Nanobody variants against DarP

The target is the dual-action ribosomal maturation protein DarP, from Pseudomonadota.

Target sequence: MILTAMNNKTPKAIKGYWSHGRFVKPEEIAAEEVGPPSKTQLKAEADEKQALGEALLTLRADLMARLDLPEKLIDAIAQARKITNFEGKRRQMQFIGKLMRPLDPEPIRAAIDEQKNGSAQLTLALHLAEQWRDKLIASDDALGDWLAEHPDTDSQQLRALVRQARKDAKPEKPGEAPRHGKSYREIFQLVRQTLAPEAP

Starting nanobody, numbered sequentially rather than by an antibody scheme: QVQLQESGGGLVQAGGSLRLSCAASGSTFSNLELGWYRQAPGKEREFVAAIFWDGDTAYRDSVKGRFTISRDNAKNTVYLQMNSLKPEDTAVYYCAAGDRRVRSGRAYWGQGTQVTVSS

Predicted complex (target, then binder):
Amino acid sequence: MILTAMNNKTPKAIKGYWSHGRFVKPEEIAAEEVGPPSKTQLKAEADEKQALGEALLTLRADLMARLDLPEKLIDAIAQARKITNFEGKRRQMQFIGKLMRPLDPEPIRAAIDEQKNGSAQLTLALHLAEQWRDKLIASDDALGDWLAEHPDTDSQQLRALVRQARKDAKPEKPGEAPRHGKSYREIFQLVRQTLAPEAP
Amino acid sequence: QVQLQESGGGLVQAGGSLRLSCAASGSTFSNLELGWYRQAPGKEREFVAAIFWDGDTAYRDSVKGRFTISRDNAKNTVYLQMNSLKPEDTAVYYCAAGDRRVRSGRAYWGQGTQVTVSS
């Protein structure tokens, strides 16, 4: 039997995340020193606790529900989301910090990281879809590679879209940028749907 | 199930020619889209050529004009005529097939045939 399993694909994309406008790879995370905390370490711990409190304000409801947070904390977070006054919000965030003090922060940290990883995976998938669209239009090299990895693709549809996108892209005058029509966008949608990560 | 068996590989001098064959067993050959892929040691598998159910073809840019894919539906066989062979064409060549009517997206692969081009 020469059948290759349908799941002969490479493992999921590189695990990492986007933070503060850059992509952070797992290997860039250094192990922390063991020993009494320095002034730098104490500031980093305080900054993290503040960041966790602020991140709870924007955490998705499904992730929040899985944390089993105390009802008081859930209510305090909901109230903080409504406050637009600087002083009122500052007091509410101080109250949230107090309510968080006896809690294990690790489940909260994990939920926030899960939300960030999902956003980073979506961004990567969009970039990959744009790269694949452009490669498919540029040459048949990519067409064969795509069909090998995604054999459920309607090859007749994809070939027709690519031919039309190549025709559309031809500039009317030398030196002009390629034009992008309906087929250009349809290739992206087809590729994006194929590459989209599974919803949680 | 579709089973694929490649043949025709071997050792050839640069500038020479080889013809690869891939016999398909099973039903519905005329509905198959067939292709050739290759994998050199330590490299990813890459597309070489495809022939679709409607007779249309596609080629990797680096092989255009040197390689020709063809099919014989009466013999359930796809061919790859390889001319003007270069050392960089050295690889295991795999026949692949997909049934365009099956929406679940199953690809069938042969076991491969070695092509070695010496300088």
């Amino acid at each position: 039997m020469i059948l290759t399993a349908m799941n002969n694909k490479t493992p999921k994309a590189i695990k990492g995340y986007w933070s503060h406008g850059r992509f952070v790879k797992p290997e860039e995370i250094a192990a922390e020193e063991v020993g009494p905390p320095s002034k730098t370490q104490l500031k980093a711990e305080a900054d993290e606790k503040q960041a966790l409190g602020e991140a709870l304000l924007t955490l998705r409801a499904d992730l929040m529900a899985r944390l089993d947070l105390p009802e008081k904390l859930i209510d305090a977070i909901a109230q903080a989301r409504k406050i637009t006054n600087f002083e009122g919000k500052r007091r509410q965030m101080q109250f949230i910090g107090k309510l968080m003090r006896p809690l294990d922060p690790e489940p909260i940290r994990a939920a926030i990281d899960e939300q960030k990883n999902g956003s980073a995976q979506l961004t990567l998938a969009l970039h990959l879809a744009e790269q694949w669209r452009d490669k498919l239009i540029a040459s048949d090299d990519a067409l064969g590679d795509w069909l090998a990895e995604h054999p459920d693709t309607d090859s007749q549809q994809l070939r027709a879209l690519v031919r039309q996108a190549r025709k559309d892209a031809k500039p009317e005058k030398p030196g002009e940028a390629p034009r992008h029509g309906k087929s250009y966008r349809e290739i992206f949608q087809l590729v994006r749907q194929t590459l989209a990560p599974e919803a949680p | 199930q579709v089973q694929l068996q490649e043949s025709g590989g071997g050792l050839v001098q640069a500038g020479g020619s080889l013809r690869l064959s891939c016999a398909a067993s099973g039903s519905t050959f005329s509905n198959l889209e067939l292709g050739w892929y290759r994998q050199a040691p330590g490299k990813e598998r890459e597309f070489v050529a495809a022939i679709f159910w409607d007779g249309d073809t596609a080629y990797r840019d680096s092989v255009k004009g040197r390689f020709t894919i063809s099919r014989d539906n009466a013999k359930n066989t796809v061919y790859l005529q390889m001319n003007s062979l270069k050392p960089e064409d050295t690889a295991v060549y795999y026949c692949a097939a997909g049934d365009r009517r099956v929406r679940s997206g199953r690809a069938y692969w042969g076991q491969g045939t070695q092509v070695t081009v010496s300088s």

All structures and binding outcomes here are computer predictions, not measurements.

What happens with F52W and D54Q in the binder's CDR2, where Phe52 rests against the target's Leu147, Ser155 and Arg159, and Asp54 forms a salt bridge to that arginine? Predicted binding weakens sharply, and the starting sequence remains the working design. The candidate cannot be placed reliably. A bulkier ring, a lost negative charge or both could be responsible.

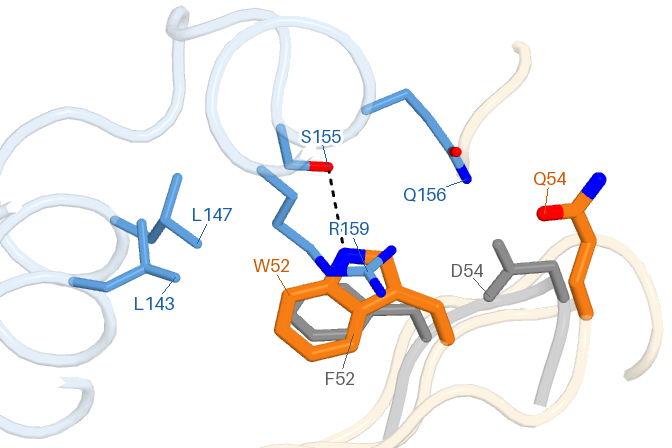
F52W and D54Q near Leu147, Ser155 and Arg159, with old side chains gray, new ones orange and target residues blue. These views use one predicted model apiece and draw its polar contacts as dashes; the discussion ignores those that don't recur across predictions.

What about R106F in CDR3, replacing an arginine that only grazes the target's Pro151? This is predicted to strengthen binding greatly, and it becomes the working design. Phe106 lies against target Leu147, and their backbones share a hydrogen bond. Binder Gly105 gains backbone bonds to target Pro151 and Thr153, and binder Glu33 pairs with target Arg159, though some packing on target Asp141 and Ser155 goes. The ring probably suits the hydrophobic leucine and helps seat the loop.

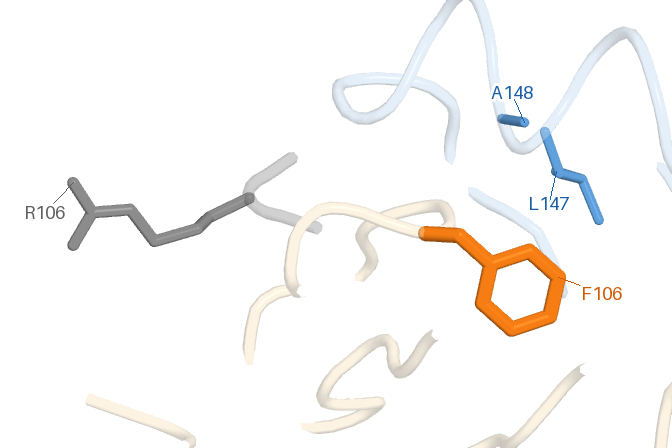
R106F beside target Leu147 and Ala148, with the old binder laid onto the new pose.

In CDR1, Glu33 bonds to target Ser155 and Arg159, while CDR3's Arg101 has no steady partner. How do E33D and R101L fare together? They are predicted to strengthen binding, and both carry forward. Yet Asp33 only brushes Ser155, and Leu101 makes no lasting contact. The contacts do not explain the gain, and neither mutation can be credited alone.

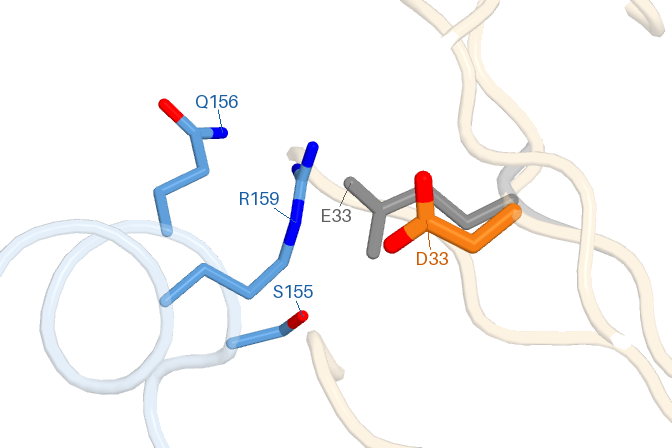
E33D with target Ser155, Gln156 and Arg159.

Binder Phe52 now lies against target Leu147 and Arg159, so what does F52E do? It is predicted to weaken binding severely, leaving no dependable pose. Although glutamate could in principle pair with arginine, this spot seems to need a nonpolar surface against the leucine.

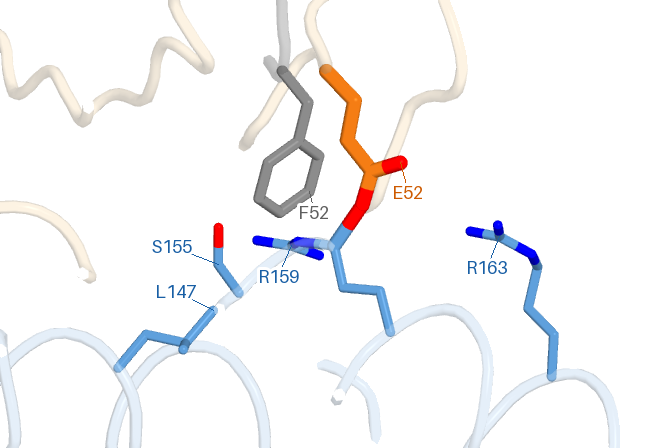
F52E among target Leu147, Ser155, Arg159 and Arg163.

Does D33N matter, given how lightly binder Asp33 meets target Ser155? It is predicted to strengthen binding and joins the working design. Asn33 hydrogen-bonds to Ser155. In CDR3, Arg103 settles against target Pro151, and Ser104 gains hydrogen bonds to target Thr153 and Ser155. Asparagine is about the size of aspartate but is neutral and can donate hydrogen bonds, which may suit a site partly shielded from water.

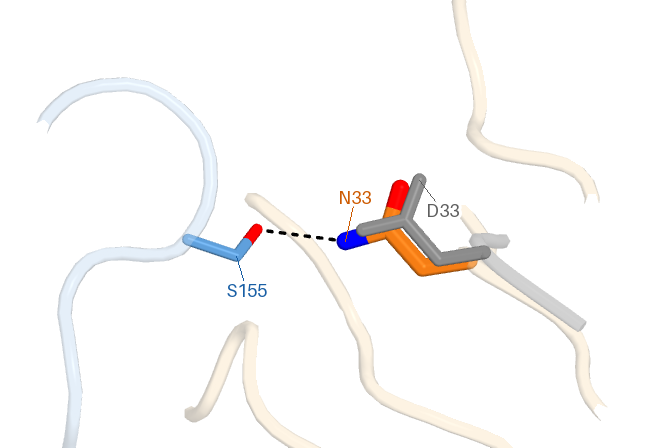
D33N beside target Ser155.

What follows from G105K, at a binder glycine whose backbone bonds to those of target Pro151 and Thr153? Predicted binding falls steeply, with no convincing placement, so glycine stays. Such a close approach between backbones probably leaves no room for lysine.

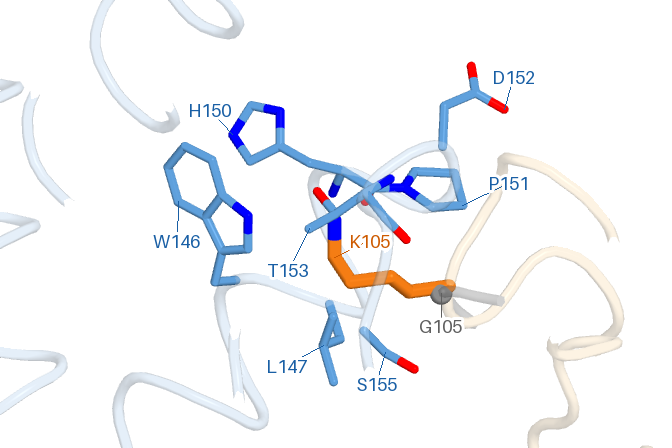
G105K laid onto the earlier pose, near target Trp146, Pro151 and Thr153.

And W53S, which shrinks a CDR2 tryptophan that skims target Gln156 and Arg159? Predicted binding is about the same, and the working design stands. Ser53 has no steady contact, suggesting that the large ring contributes little.

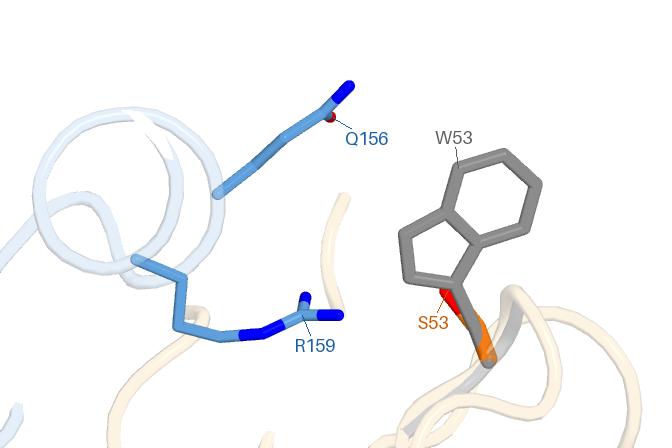
W53S with target Gln156 and Arg159.

Binder Arg103 leans on target Pro151 and forms a salt bridge with Asp152 next to it. What comes of R103Q? Predicted binding hardly moves, and arginine is kept. Gln103 lies against both residues and hydrogen-bonds to Asp152, so the charge appears dispensable.

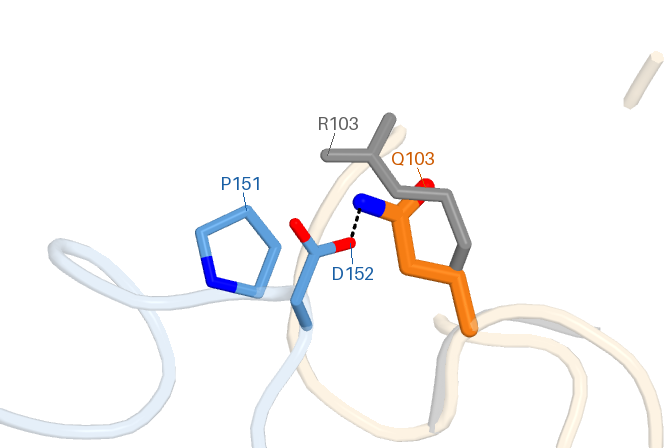
R103Q beside target Pro151 and Asp152.

What if D54I and R103Y come together, replacing the binder's partners for target Arg159 and for target Pro151 and Asp152, respectively? The pair is predicted to weaken binding greatly and is set aside. No trustworthy pose emerges. Losing the acid beside Arg159 is a plausible cause, but the tyrosine may also contribute.

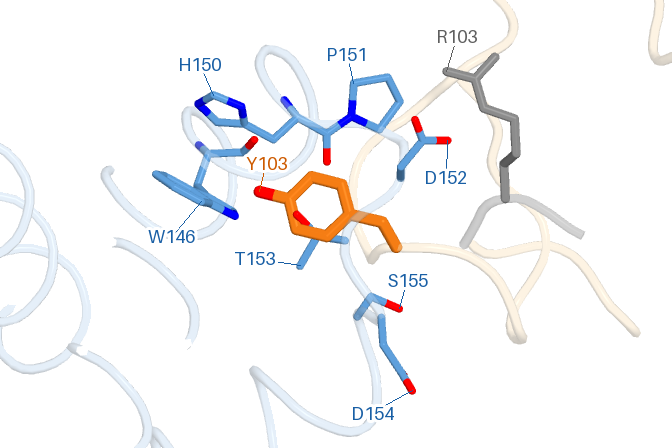
R103Y laid onto the earlier pose, near target Pro151, Asp152 and Asp154.

How does R103M compare, putting a nonpolar chain where the binder's arginine meets target Pro151 and Asp152? Predicted binding is essentially unchanged, as is the working design. Met103 touches both residues, while binder Gly105 loses its bond to target Thr153. A flexible chain lying along this target loop seems sufficient, charged or not.

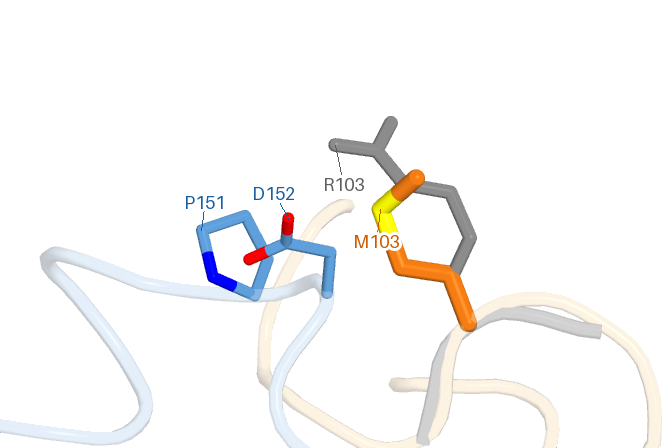
R103M beside target Pro151 and Asp152.

What does D54Y do on its own, at the binder aspartate that pairs with target Arg159? It is predicted to weaken binding sharply, so Asp54 remains. The binder shifts, Tyr54 rests on target Gln156, and binder Phe52 loses contact with Arg159. The salt bridge probably holds CDR2 in position, although the added bulk could matter too.

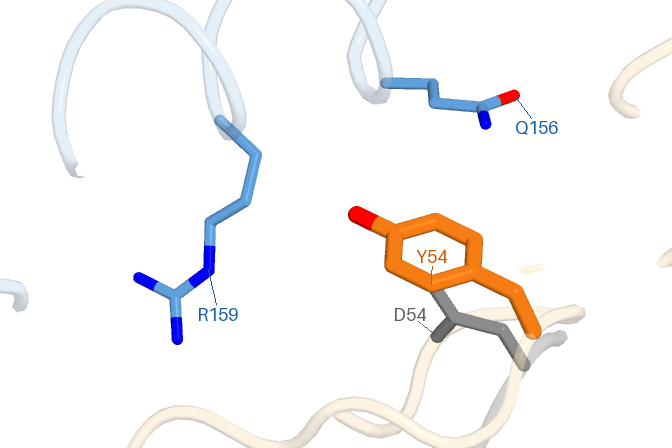
D54Y with target Gln156 and Arg159.

Binder Asn33 hydrogen-bonds to target Ser155, and binder Phe106 holds target Leu147 through packing and a backbone bond. Where do N33D and F106Y lead? Together they are predicted to weaken binding, and neither is kept. Tyr106 preserves the Leu147 contacts, but Asp33 scarcely reaches Ser155. CDR3 gains contacts with target Asp154 and Gln156, while binder Phe52, Asp56 and Arg103 lose those with target Leu147, Arg163 and Pro151, respectively. Undoing D33N could explain the decline, leaving the tyrosine's own effect uncertain.

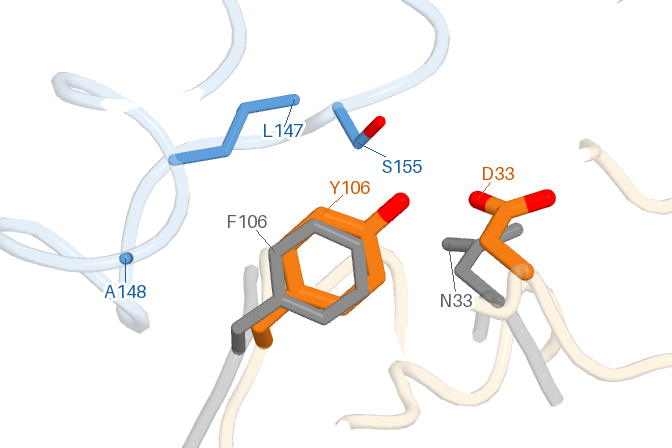
F106Y and N33D with target Leu147, Ala148 and Ser155.

What of R103Y with F106K, changing both the binder arginine at target Pro151 and Asp152 and the phenylalanine at target Leu147? Predicted binding is far weaker, with no reliable arrangement, and the candidate is dropped. Lysine may suit the leucine as poorly as the original arginine seems to, but its effect cannot be separated from the tyrosine's.

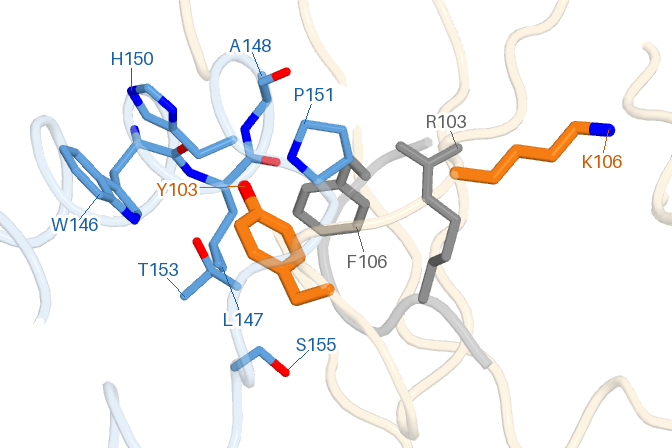
R103Y and F106K laid onto the earlier pose, near target Leu147, Ala148 and Pro151.

How does F106P fare at that same contact with the side chain and backbone of target Leu147? It is predicted to weaken binding severely, and Phe106 stays. The candidate finds no clear pose. Proline lacks both the aromatic ring and a backbone amide hydrogen, and it constrains the loop, any of which could unseat CDR3.

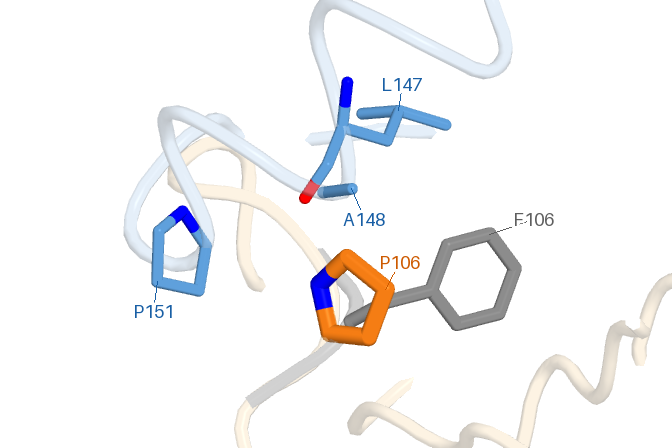
F106P laid onto the earlier pose, with target Leu147, Ala148 and Pro151.

What does W53Y bring, with a different ring where binder Trp53 brushes target Gln156 and Arg159? Predicted binding stays about level, and the mutation is not adopted. Tyr53 sits against Gln156, apparently a contact of little value.

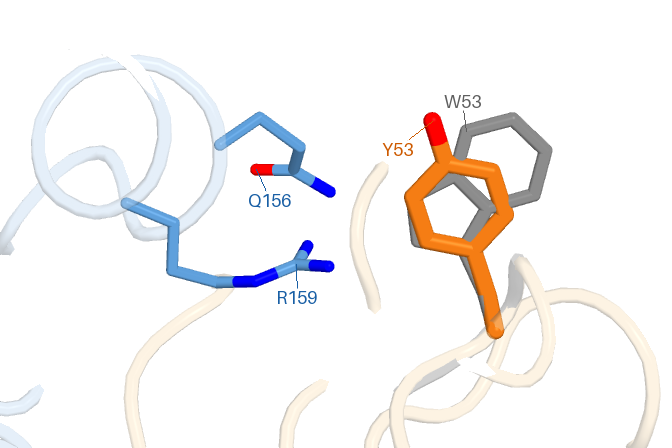
W53Y beside target Gln156 and Arg159.

The highest-ranked candidate is the working design reached with D33N. Relative to the start it carries E33N, R101L and R106F, and it is predicted to bind far more strongly, through a confidently modelled interface.

Final sequence: QVQLQESGGGLVQAGGSLRLSCAASGSTFSNLNLGWYRQAPGKEREFVAAIFWDGDTAYRDSVKGRFTISRDNAKNTVYLQMNSLKPEDTAVYYCAAGDRLVRSGFAYWGQGTQVTVSS

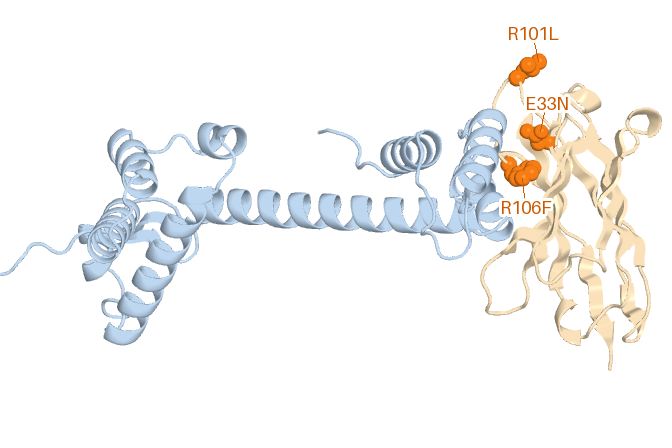
The whole final complex, with the target pale blue, the binder pale orange and side chains that differ from the start as orange spheres.

So what does DarP want from a binder? In CDR3, the predictions favor phenylalanine at 106 against target Leu147, and glycine at 105, where the backbones meet. In CDR2, they favor Phe52 against target Leu147 and Arg159, with Asp54 paired to that arginine. In CDR1, they prefer neutral Asn33, bonded to target Ser155, over an acid. Binder Asp56 also pairs with target Arg159 and Arg163, and framework Tyr37, Phe47 and Trp109 cover the target helix from Asp140 to Ala148, though no candidate tests these positions.

The predictions tolerate serine or tyrosine at binder position 53, and glutamine or methionine at 103. They argue against a charge at 52, a bulky replacement for the acid at 54, lysine at 105, and proline or a positive charge at 106.